The target is a GrxC glutaredoxin-related protein, or possibly one domain of it, from an uncultured Caudovirales phage. Its site combines a short strand and neighbouring loops, which offer nonpolar surface and backbone groups, with an acidic helix.

Target sequence: MIEVYGKDGCNYCTLAQKLLDEKKISYDYIKLGVDITSEEFKEKFPGQKTVPVIVAHGMKVGGYTELVDYIEETSGGYGEQQL

Starting binder, a nanobody: QVQLVESGGGSVQAGGSLRLSCAASGNISNVSNLGWFRQAPGKEREGVAALNLGDGGTYYADSVKGRFTVSLDNAKNTVYLQMNSLKPEDTALYYCAALELSRSKYSNRNRYTFYWGQGTQVTVSA

Backbone model:
Amino acid sequence: MIEVYGKDGCNYCTLAQKLLDEKKISYDYIKLGVDITSEEFKEKFPGQKTVPVIVAHGMKVGGYTELVDYIEETSGGYGEQQL
Amino acid sequence: QVQLVESGGGSVQAGGSLRLSCAASGNISNVSNLGWFRQAPGKEREGVAALNLGDGGTYYADSVKGRFTVSLDNAKNTVYLQMNSLKPEDTALYYCAALELSRSKYSNRNRYTFYWGQGTQVTVSA
Repeated sequence: MIEVYGKDGCNYCTLAQKLLDEKKISYDYIKLGVDITSEEFKEKFPGQKTVPVIVAHGMKVGGYTELVDYIEETSGGYGEQQL
Repeated sequence: QVQLVESGGGSVQAGGSLRLSCAASGNISNVSNLGWFRQAPGKEREGVAALNLGDGGTYYADSVKGRFTVSLDNAKNTVYLQMNSLKPEDTALYYCAALELSRSKYSNRNRYTFYWGQGTQVTVSA
């Protein structure tokens, strides 16, 4: 499961969603201030200053640039070392 | 190359506690996340808890939040999963997982690799 933490007016949040849609990869979009409070976000991601934040299968990957590389390597899953 | 060895699984009554351990070895300098997944019979593998080694942030699945705690002993390169208030639905094969992030200088791209342990069984009786 891919999760994208983002907000309105965030260009890279939009690009992340577009990339996942183009690659036909399922994801949940978690909007700050709507689906999660700012306080909850700060607890979940200490020191995180920017969105988007991409979480893949419970593991923080990074932002948009990291998502691009993650998809290239894993196709949104676990890569070639699937169980 | 990362090797992961789990231990600490077993059988326990509902409401009980278990602590899982996962020793990481090999070239772990590029491991960005260490965590736990589980798979129950007939279900898909799911992420349970994870620790980001860069910022210290933790992730918990909603089904375990408040009951499970992930932690790391840096000196031993060992990640733990403390499981409290166990329920029958927590019964599963638990896997330690590592996400390696490395940068290839030839492609100038980040590379992501999952490494998995062999799993340790947790069985919670009603």

Numbering is sequential along each chain and follows no antibody scheme. All structures, and all judgements of whether a swap strengthens, weakens or maintains binding, are computed rather than measured. Swaps are always in the binder, and each step starts from the best design so far.

Initially, binder Asn33, Ala50, Leu99 and Phe114 gather around target Met59 on the strand, while CDR3 residues 109 to 112 meet the acidic helix. The binder's framework also takes part, with Phe37 and Trp116 against target Tyr78.

Step 1 introduces Asn52Phe/Arg111His, and the modelled interface improves. In CDR2, Asn52 only grazes target Lys60, whereas phenylalanine lies against target Phe45, Met59 and Lys60, a patch that plausibly suits a nonpolar ring. In CDR3, histidine replaces arginine's salt bridge to target Glu73 with a hydrogen bond. Target Met59 also gains contact with binder Phe37 and loses it with binder Ala50. Neither swap can be credited alone, and both are carried forward.

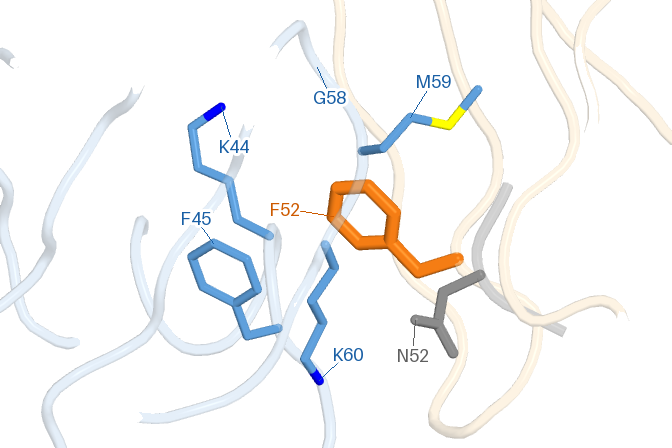
Asn52Phe beside target Phe45, Met59 and Lys60, with the old side chain gray, the new one orange and target residues blue. Each close-up shows one of several predicted models, with close polar atoms joined by dashes; the text goes by what most predictions agree on, which may be fewer bonds.

With Gly57Asp/Leu99Asn in step 2, the modelled interface deteriorates sharply, and no reliable binding arrangement emerges. Gly57 in CDR2 skims target Glu43, Lys44 and Pro46, where a side chain may lack room. Asparagine at 99 in CDR3 would put a polar amide where leucine covers target Met59. The pair is discarded.

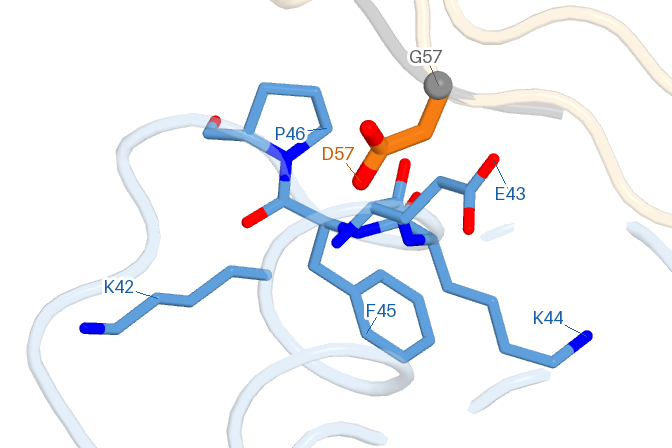
Gly57Asp, overlaid on the earlier pose, near target Glu43, Lys44 and Pro46.

Step 3, Asn33Leu/Asn110Tyr, brings a large deterioration and is dropped. Asn33 in CDR1 hydrogen-bonds to the backbone of target Lys60, which a leucine side chain cannot do. Asn110 in CDR3 bonds to target Asp69 through both backbone and side chain, a close fit that tyrosine may disturb. The variant cannot be placed with confidence, so these reasons are inferences.

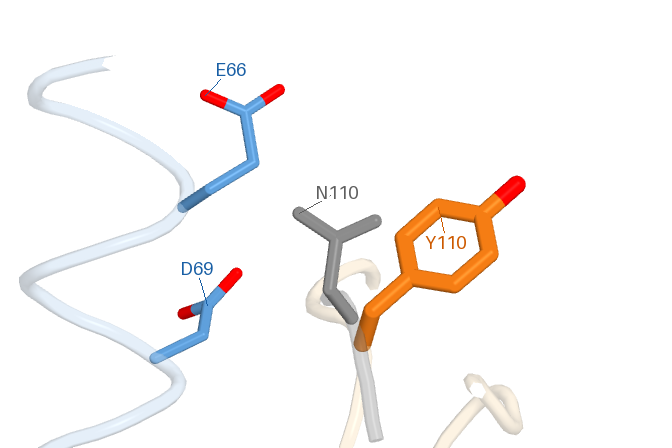
Asn110Tyr, overlaid on the earlier pose, near target Glu66 and Asp69.

Asp55Thr/Gly57His follows in step 4, and the modelled interface deteriorates severely, leaving no dependable pose. Threonine cannot keep the salt bridge from Asp55 in CDR2 to target Lys60, and histidine may crowd the surface that Gly57 skims. Neither is retained.

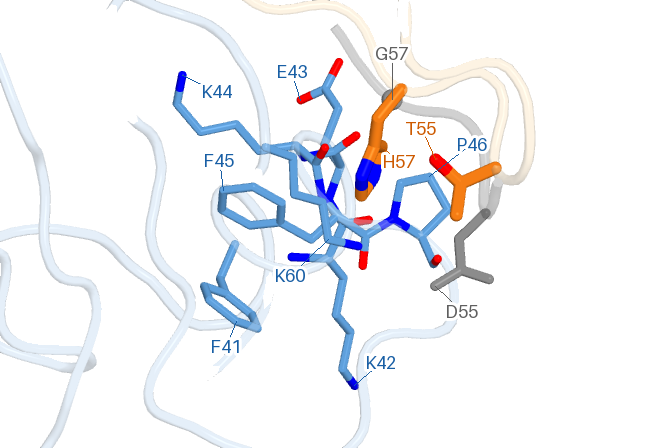
Asp55Thr/Gly57His, superposed on the earlier pose, with target Glu43, Lys44, Pro46 and Lys60.

In step 5, Tyr59Ala/Arg109Lys makes the modelled interface deteriorate greatly and is set aside. Alanine removes the CDR2 ring resting on target Gly58. Lysine keeps the charge of Arg109, now paired with target Glu72, but differs in reach and hydrogen-bonding geometry. Without a trustworthy pose, the cause remains unresolved.

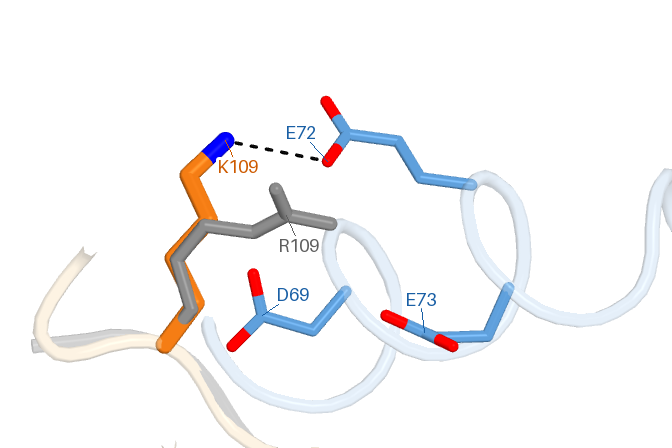
Arg109Lys with target Asp69, Glu72 and Glu73.

Step 6 combines Phe52Ile/Tyr59Gly/Leu99His, and the deterioration is again large. The binder gives up rings at 52 and 59, acquires a more polar side chain at 99, and is no longer placed reliably. All three original residues cover the target stretch from Gly58 to Lys60, so poorer packing there is a likely cause. None is kept.

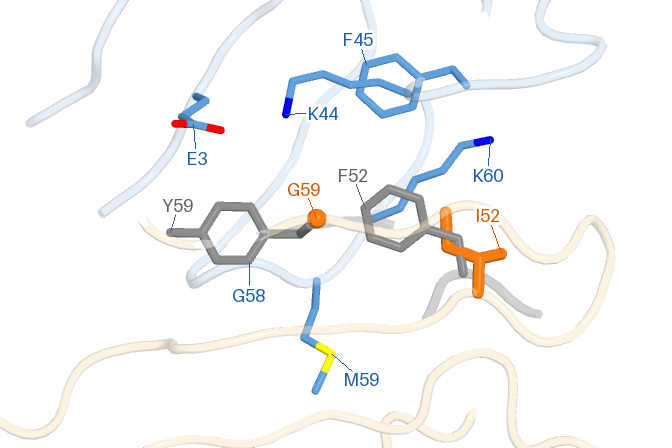
Phe52Ile/Tyr59Gly, overlaid on the earlier pose, with target Phe45, Gly58, Met59 and Lys60.

After Gly57Ala/His111Tyr/Tyr115Met in step 7, the modelled interface deteriorates steeply, and the variant, whose pose is uncertain, is rejected. Even a methyl group at 57 might strain the loop, and tyrosine may not reproduce the hydrogen bond from His111 to target Glu73. Tyr115 in CDR3 has no consistent target contact, so any effect there is probably indirect.

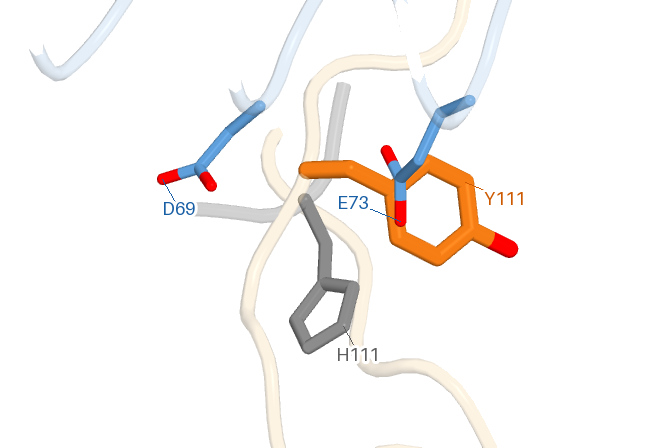
His111Tyr, superposed on the earlier pose, near target Asp69 and Glu73.

Step 8 tries Asp55Phe/Tyr59Trp/Tyr112Asn, which causes a severe deterioration and is discarded. Tyr112 in CDR3 lies against target Val61, Asp69 and Tyr70 and hydrogen-bonds to the Val61 backbone, spanning strand and helix. Asparagine is probably too short for this role, although the lost salt bridge at 55 or the larger ring at 59 could also explain why no convincing pose remains.

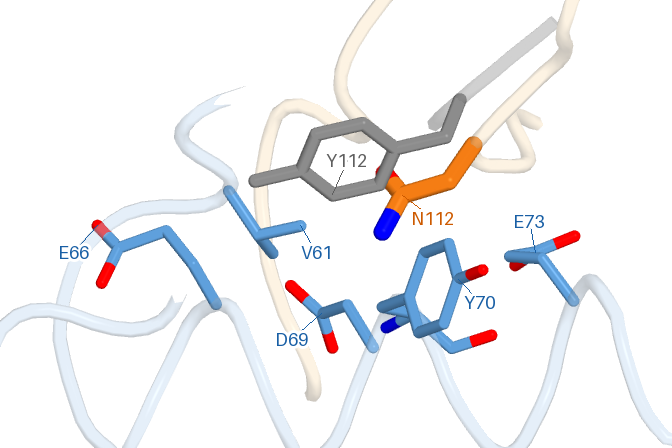
Tyr112Asn among target Val61, Asp69, Tyr70 and Glu73.

With Gly57Arg/Tyr115Phe in step 9, the modelled interface deteriorates drastically, and the binder's position becomes uncertain. Position 115 loses only a hydroxyl with no regular target partner, so suspicion falls, without proof, on the long arginine beside target Lys44 and Pro46. Both swaps are dropped.

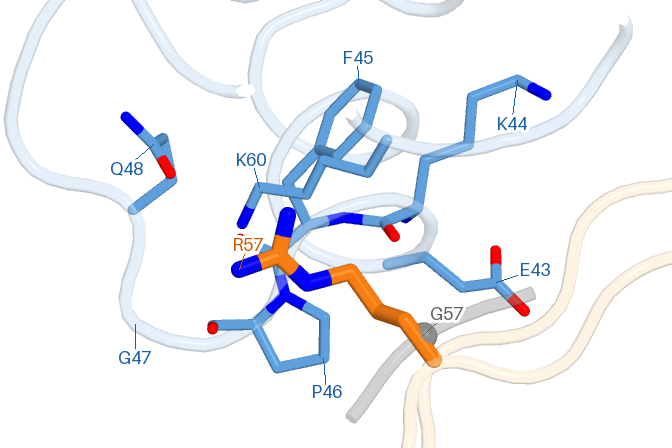
Gly57Arg, overlaid on the earlier pose, near target Glu43, Lys44 and Pro46.

Step 10, Tyr112Glu/Tyr115Phe, also produces a large deterioration, with no credible pose, and is not kept. Glutamate would remove the ring lying on target Val61 and Tyr70 and bring negative charge near target Asp69 and Glu73. Lost packing and repulsion are plausible, though Tyr115Phe is not tested alone.

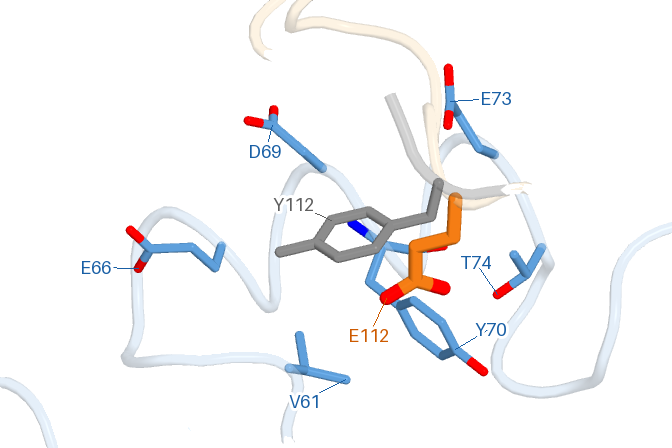
Tyr112Glu, superposed on the earlier pose, among target Val61, Asp69, Tyr70 and Glu73.

In step 11, Asp55Met/Tyr59Ser improves the modelled interface. Methionine exchanges the salt bridge to target Lys60 for packing against target Gly47. Serine keeps tyrosine's contact with target Gly58 and adds a hydrogen bond to its backbone, which a short hydroxyl side chain can approach closely. In this combination, neither the charge at 55 nor the ring at 59 is needed. Both swaps join the best design so far.

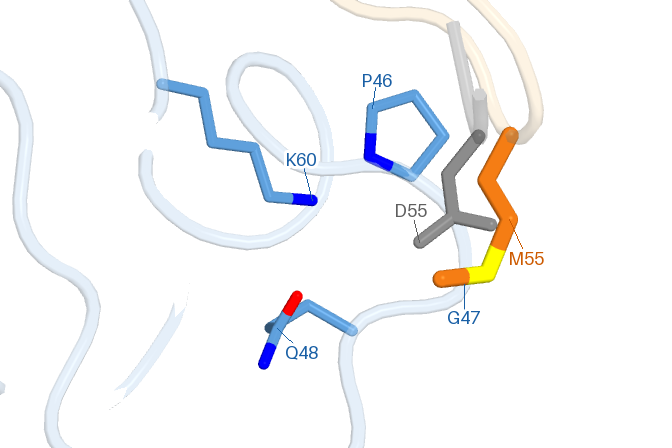
Asp55Met with target Pro46, Gly47, Gln48 and Lys60.

Step 12 brings Leu101Thr/Arg109His, and the modelled interface improves again. Arg109 touches target Asp69 and forms a salt bridge with target Glu72; histidine keeps the former contact and hydrogen-bonds to target Asp69 and Glu73, perhaps fitting the helix better. Position 101 in CDR3 has no lasting target contact before or after. The pair is carried forward, although binder Tyr112 loses its hydrogen bond to target Val61, and binder Trp116 its contact with target Gln82.

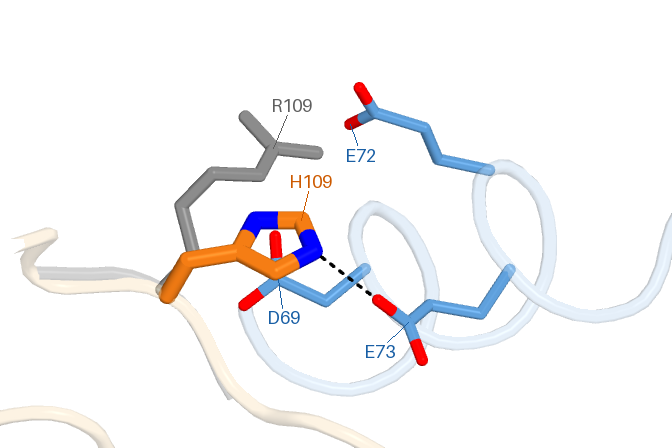
Arg109His with target Asp69, Glu72 and Glu73.

Under Phe52Gly/Asn110Ser in step 13, the modelled interface deteriorates sharply. Glycine strips away the ring covering target Phe45, Met59 and Lys60. Serine could in principle keep the bond from the backbone of 110 to target Asp69, making the missing ring the likelier cause, but no reliable pose is available to check this. The pair is rejected.

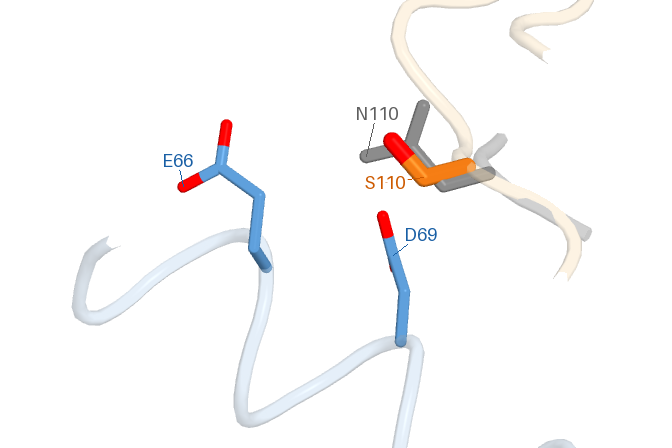
Asn110Ser near target Glu66 and Asp69.

Step 14 tests Ala50Val/Ser59Ala, and the modelled interface deteriorates, though less drastically. Valine turns a glancing CDR2 contact with target Gly58 and Met59 into fuller packing, while alanine at 59 loses the hydrogen bond to the Gly58 backbone. That loss, or crowding by valine, may outweigh new framework contacts with target Tyr78 and Leu83. The best design so far is unchanged.

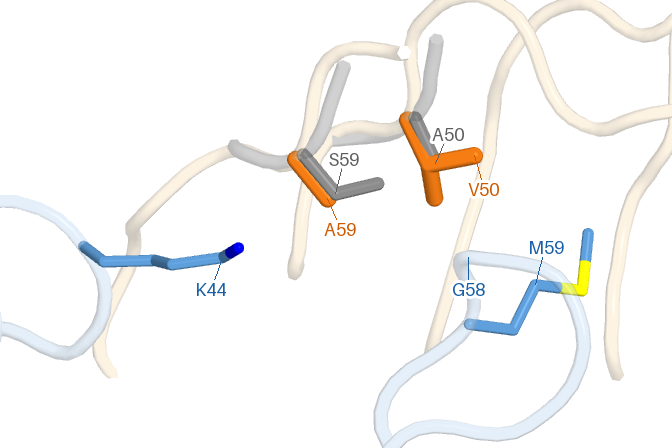
Ala50Val/Ser59Ala with target Lys44, Gly58 and Met59.

With Asn30Lys/Thr58Ser/Ser104Asp in step 15, the modelled interface improves, and all three swaps are kept. Positions 30 in CDR1 and 104 in CDR3 make no persistent target contact, and 58 in CDR2 only brushes target Lys44 in either form. The contacts do not explain this gain.

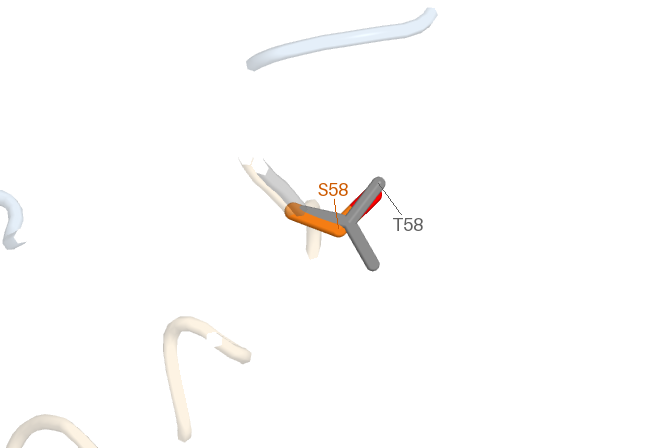
Thr58Ser, with no target residue close enough to be drawn.

Asn33Leu/Met55Ser, in step 16, leads to a severe deterioration and is discarded. Leucine would forfeit the hydrogen bond to the backbone of target Lys60, and serine is probably too short to reach target Gly47 and Gln48, where Met55 now rests. Either loss could account for the uncertain placement.

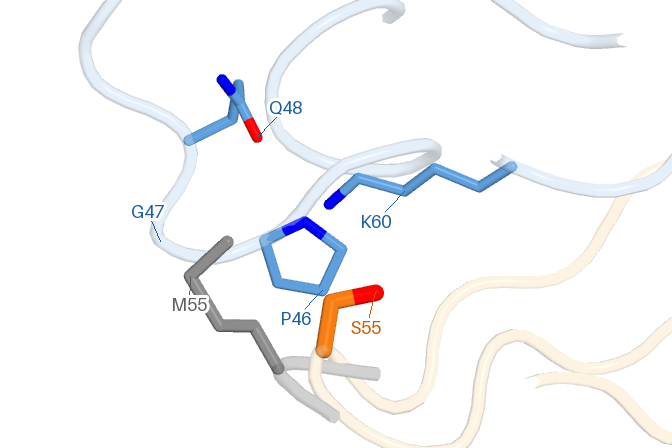
Met55Ser, overlaid on the earlier pose, near target Gly47 and Gln48.

Step 17 pairs Asn33Leu/His111Tyr, and the modelled interface deteriorates greatly, without a dependable pose. Hydrogen bonds to target Lys60 on the strand and Glu73 on the helix are both at risk. Each swap has appeared in an earlier setback, but never alone, so their effects cannot be separated. Neither is adopted.

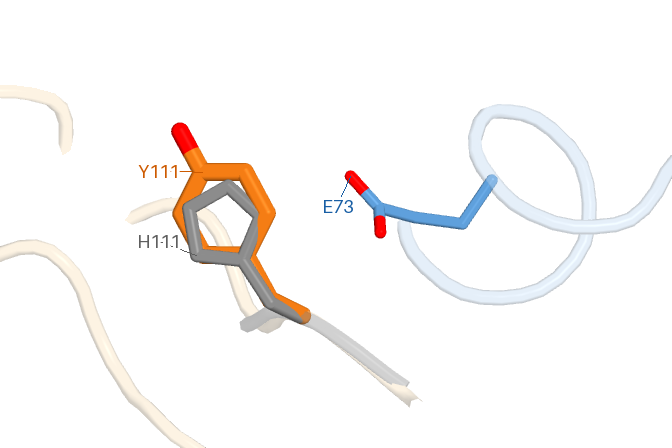
His111Tyr, superposed on the earlier pose, beside target Glu73.

In step 18, Gly35Leu/Ala50Ser/His109Gln makes the modelled interface deteriorate steeply and is dropped. Gly35 in CDR1 grazes target Met59 and Ala50 again rests on it, so leucine may crowd the methionine while serine makes its surroundings more polar. Glutamine may also miss the bonds from His109 to target Asp69 and Glu73. The pose is too uncertain to distinguish these possibilities.

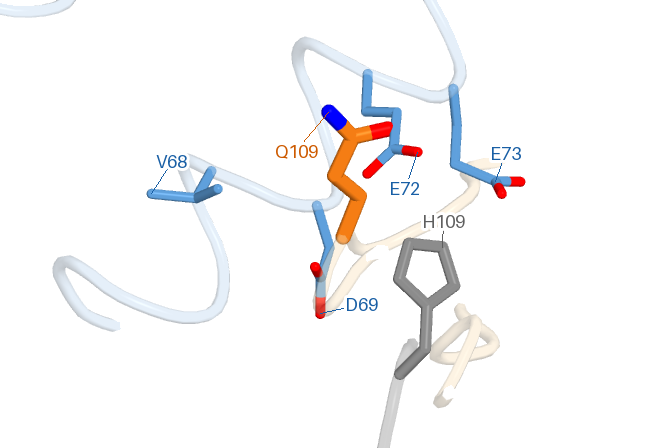
His109Gln, overlaid on the earlier pose, with target Asp69, Glu72 and Glu73.

The best design overall comes from step 15 and carries Asn30Lys/Asn52Phe/Asp55Met/Thr58Ser/Tyr59Ser/Leu101Thr/Ser104Asp/Arg109His/Arg111His. Its interface is confidently modelled and greatly improved over the start.

Final sequence: QVQLVESGGGSVQAGGSLRLSCAASGNISKVSNLGWFRQAPGKEREGVAALFLGMGGSSYADSVKGRFTVSLDNAKNTVYLQMNSLKPEDTALYYCAALETSRDKYSNHNHYTFYWGQGTQVTVSA

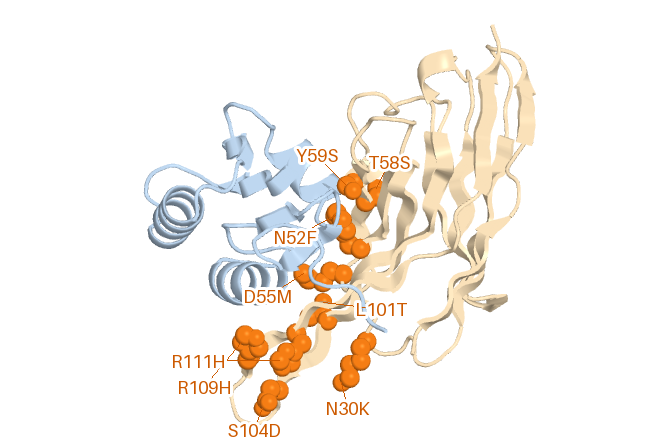
The final complex, with the target pale blue, the binder pale orange and side chains that differ from the start as orange spheres.

Against this target, the predictions favor a largely nonpolar enclosure for its Met59, built from binder Phe37, Ala50, Phe52, Leu99 and Phe114, with Phe37, Phe114 and Trp116 also covering target Tyr78. They favor short polar side chains, binder Asn33 and Ser59, for bonding to the nearby target backbone, and a flexible Met55 for reaching target Gly47 and Gln48. Along the acidic helix, hydrogen bonds from binder His109, Asn110 and His111 serve without the original arginine salt bridges, while the ring of Tyr112 spans helix and strand.

What to avoid is less certain, because every swap comes with others. The predictions disfavor designs that add a side chain at binder Gly57, put leucine at 33 or tyrosine at 111, remove the ring at 52 or 112, or bring polar groups to 50 or 99, or extra bulk to 35 or 50, beside target Met59.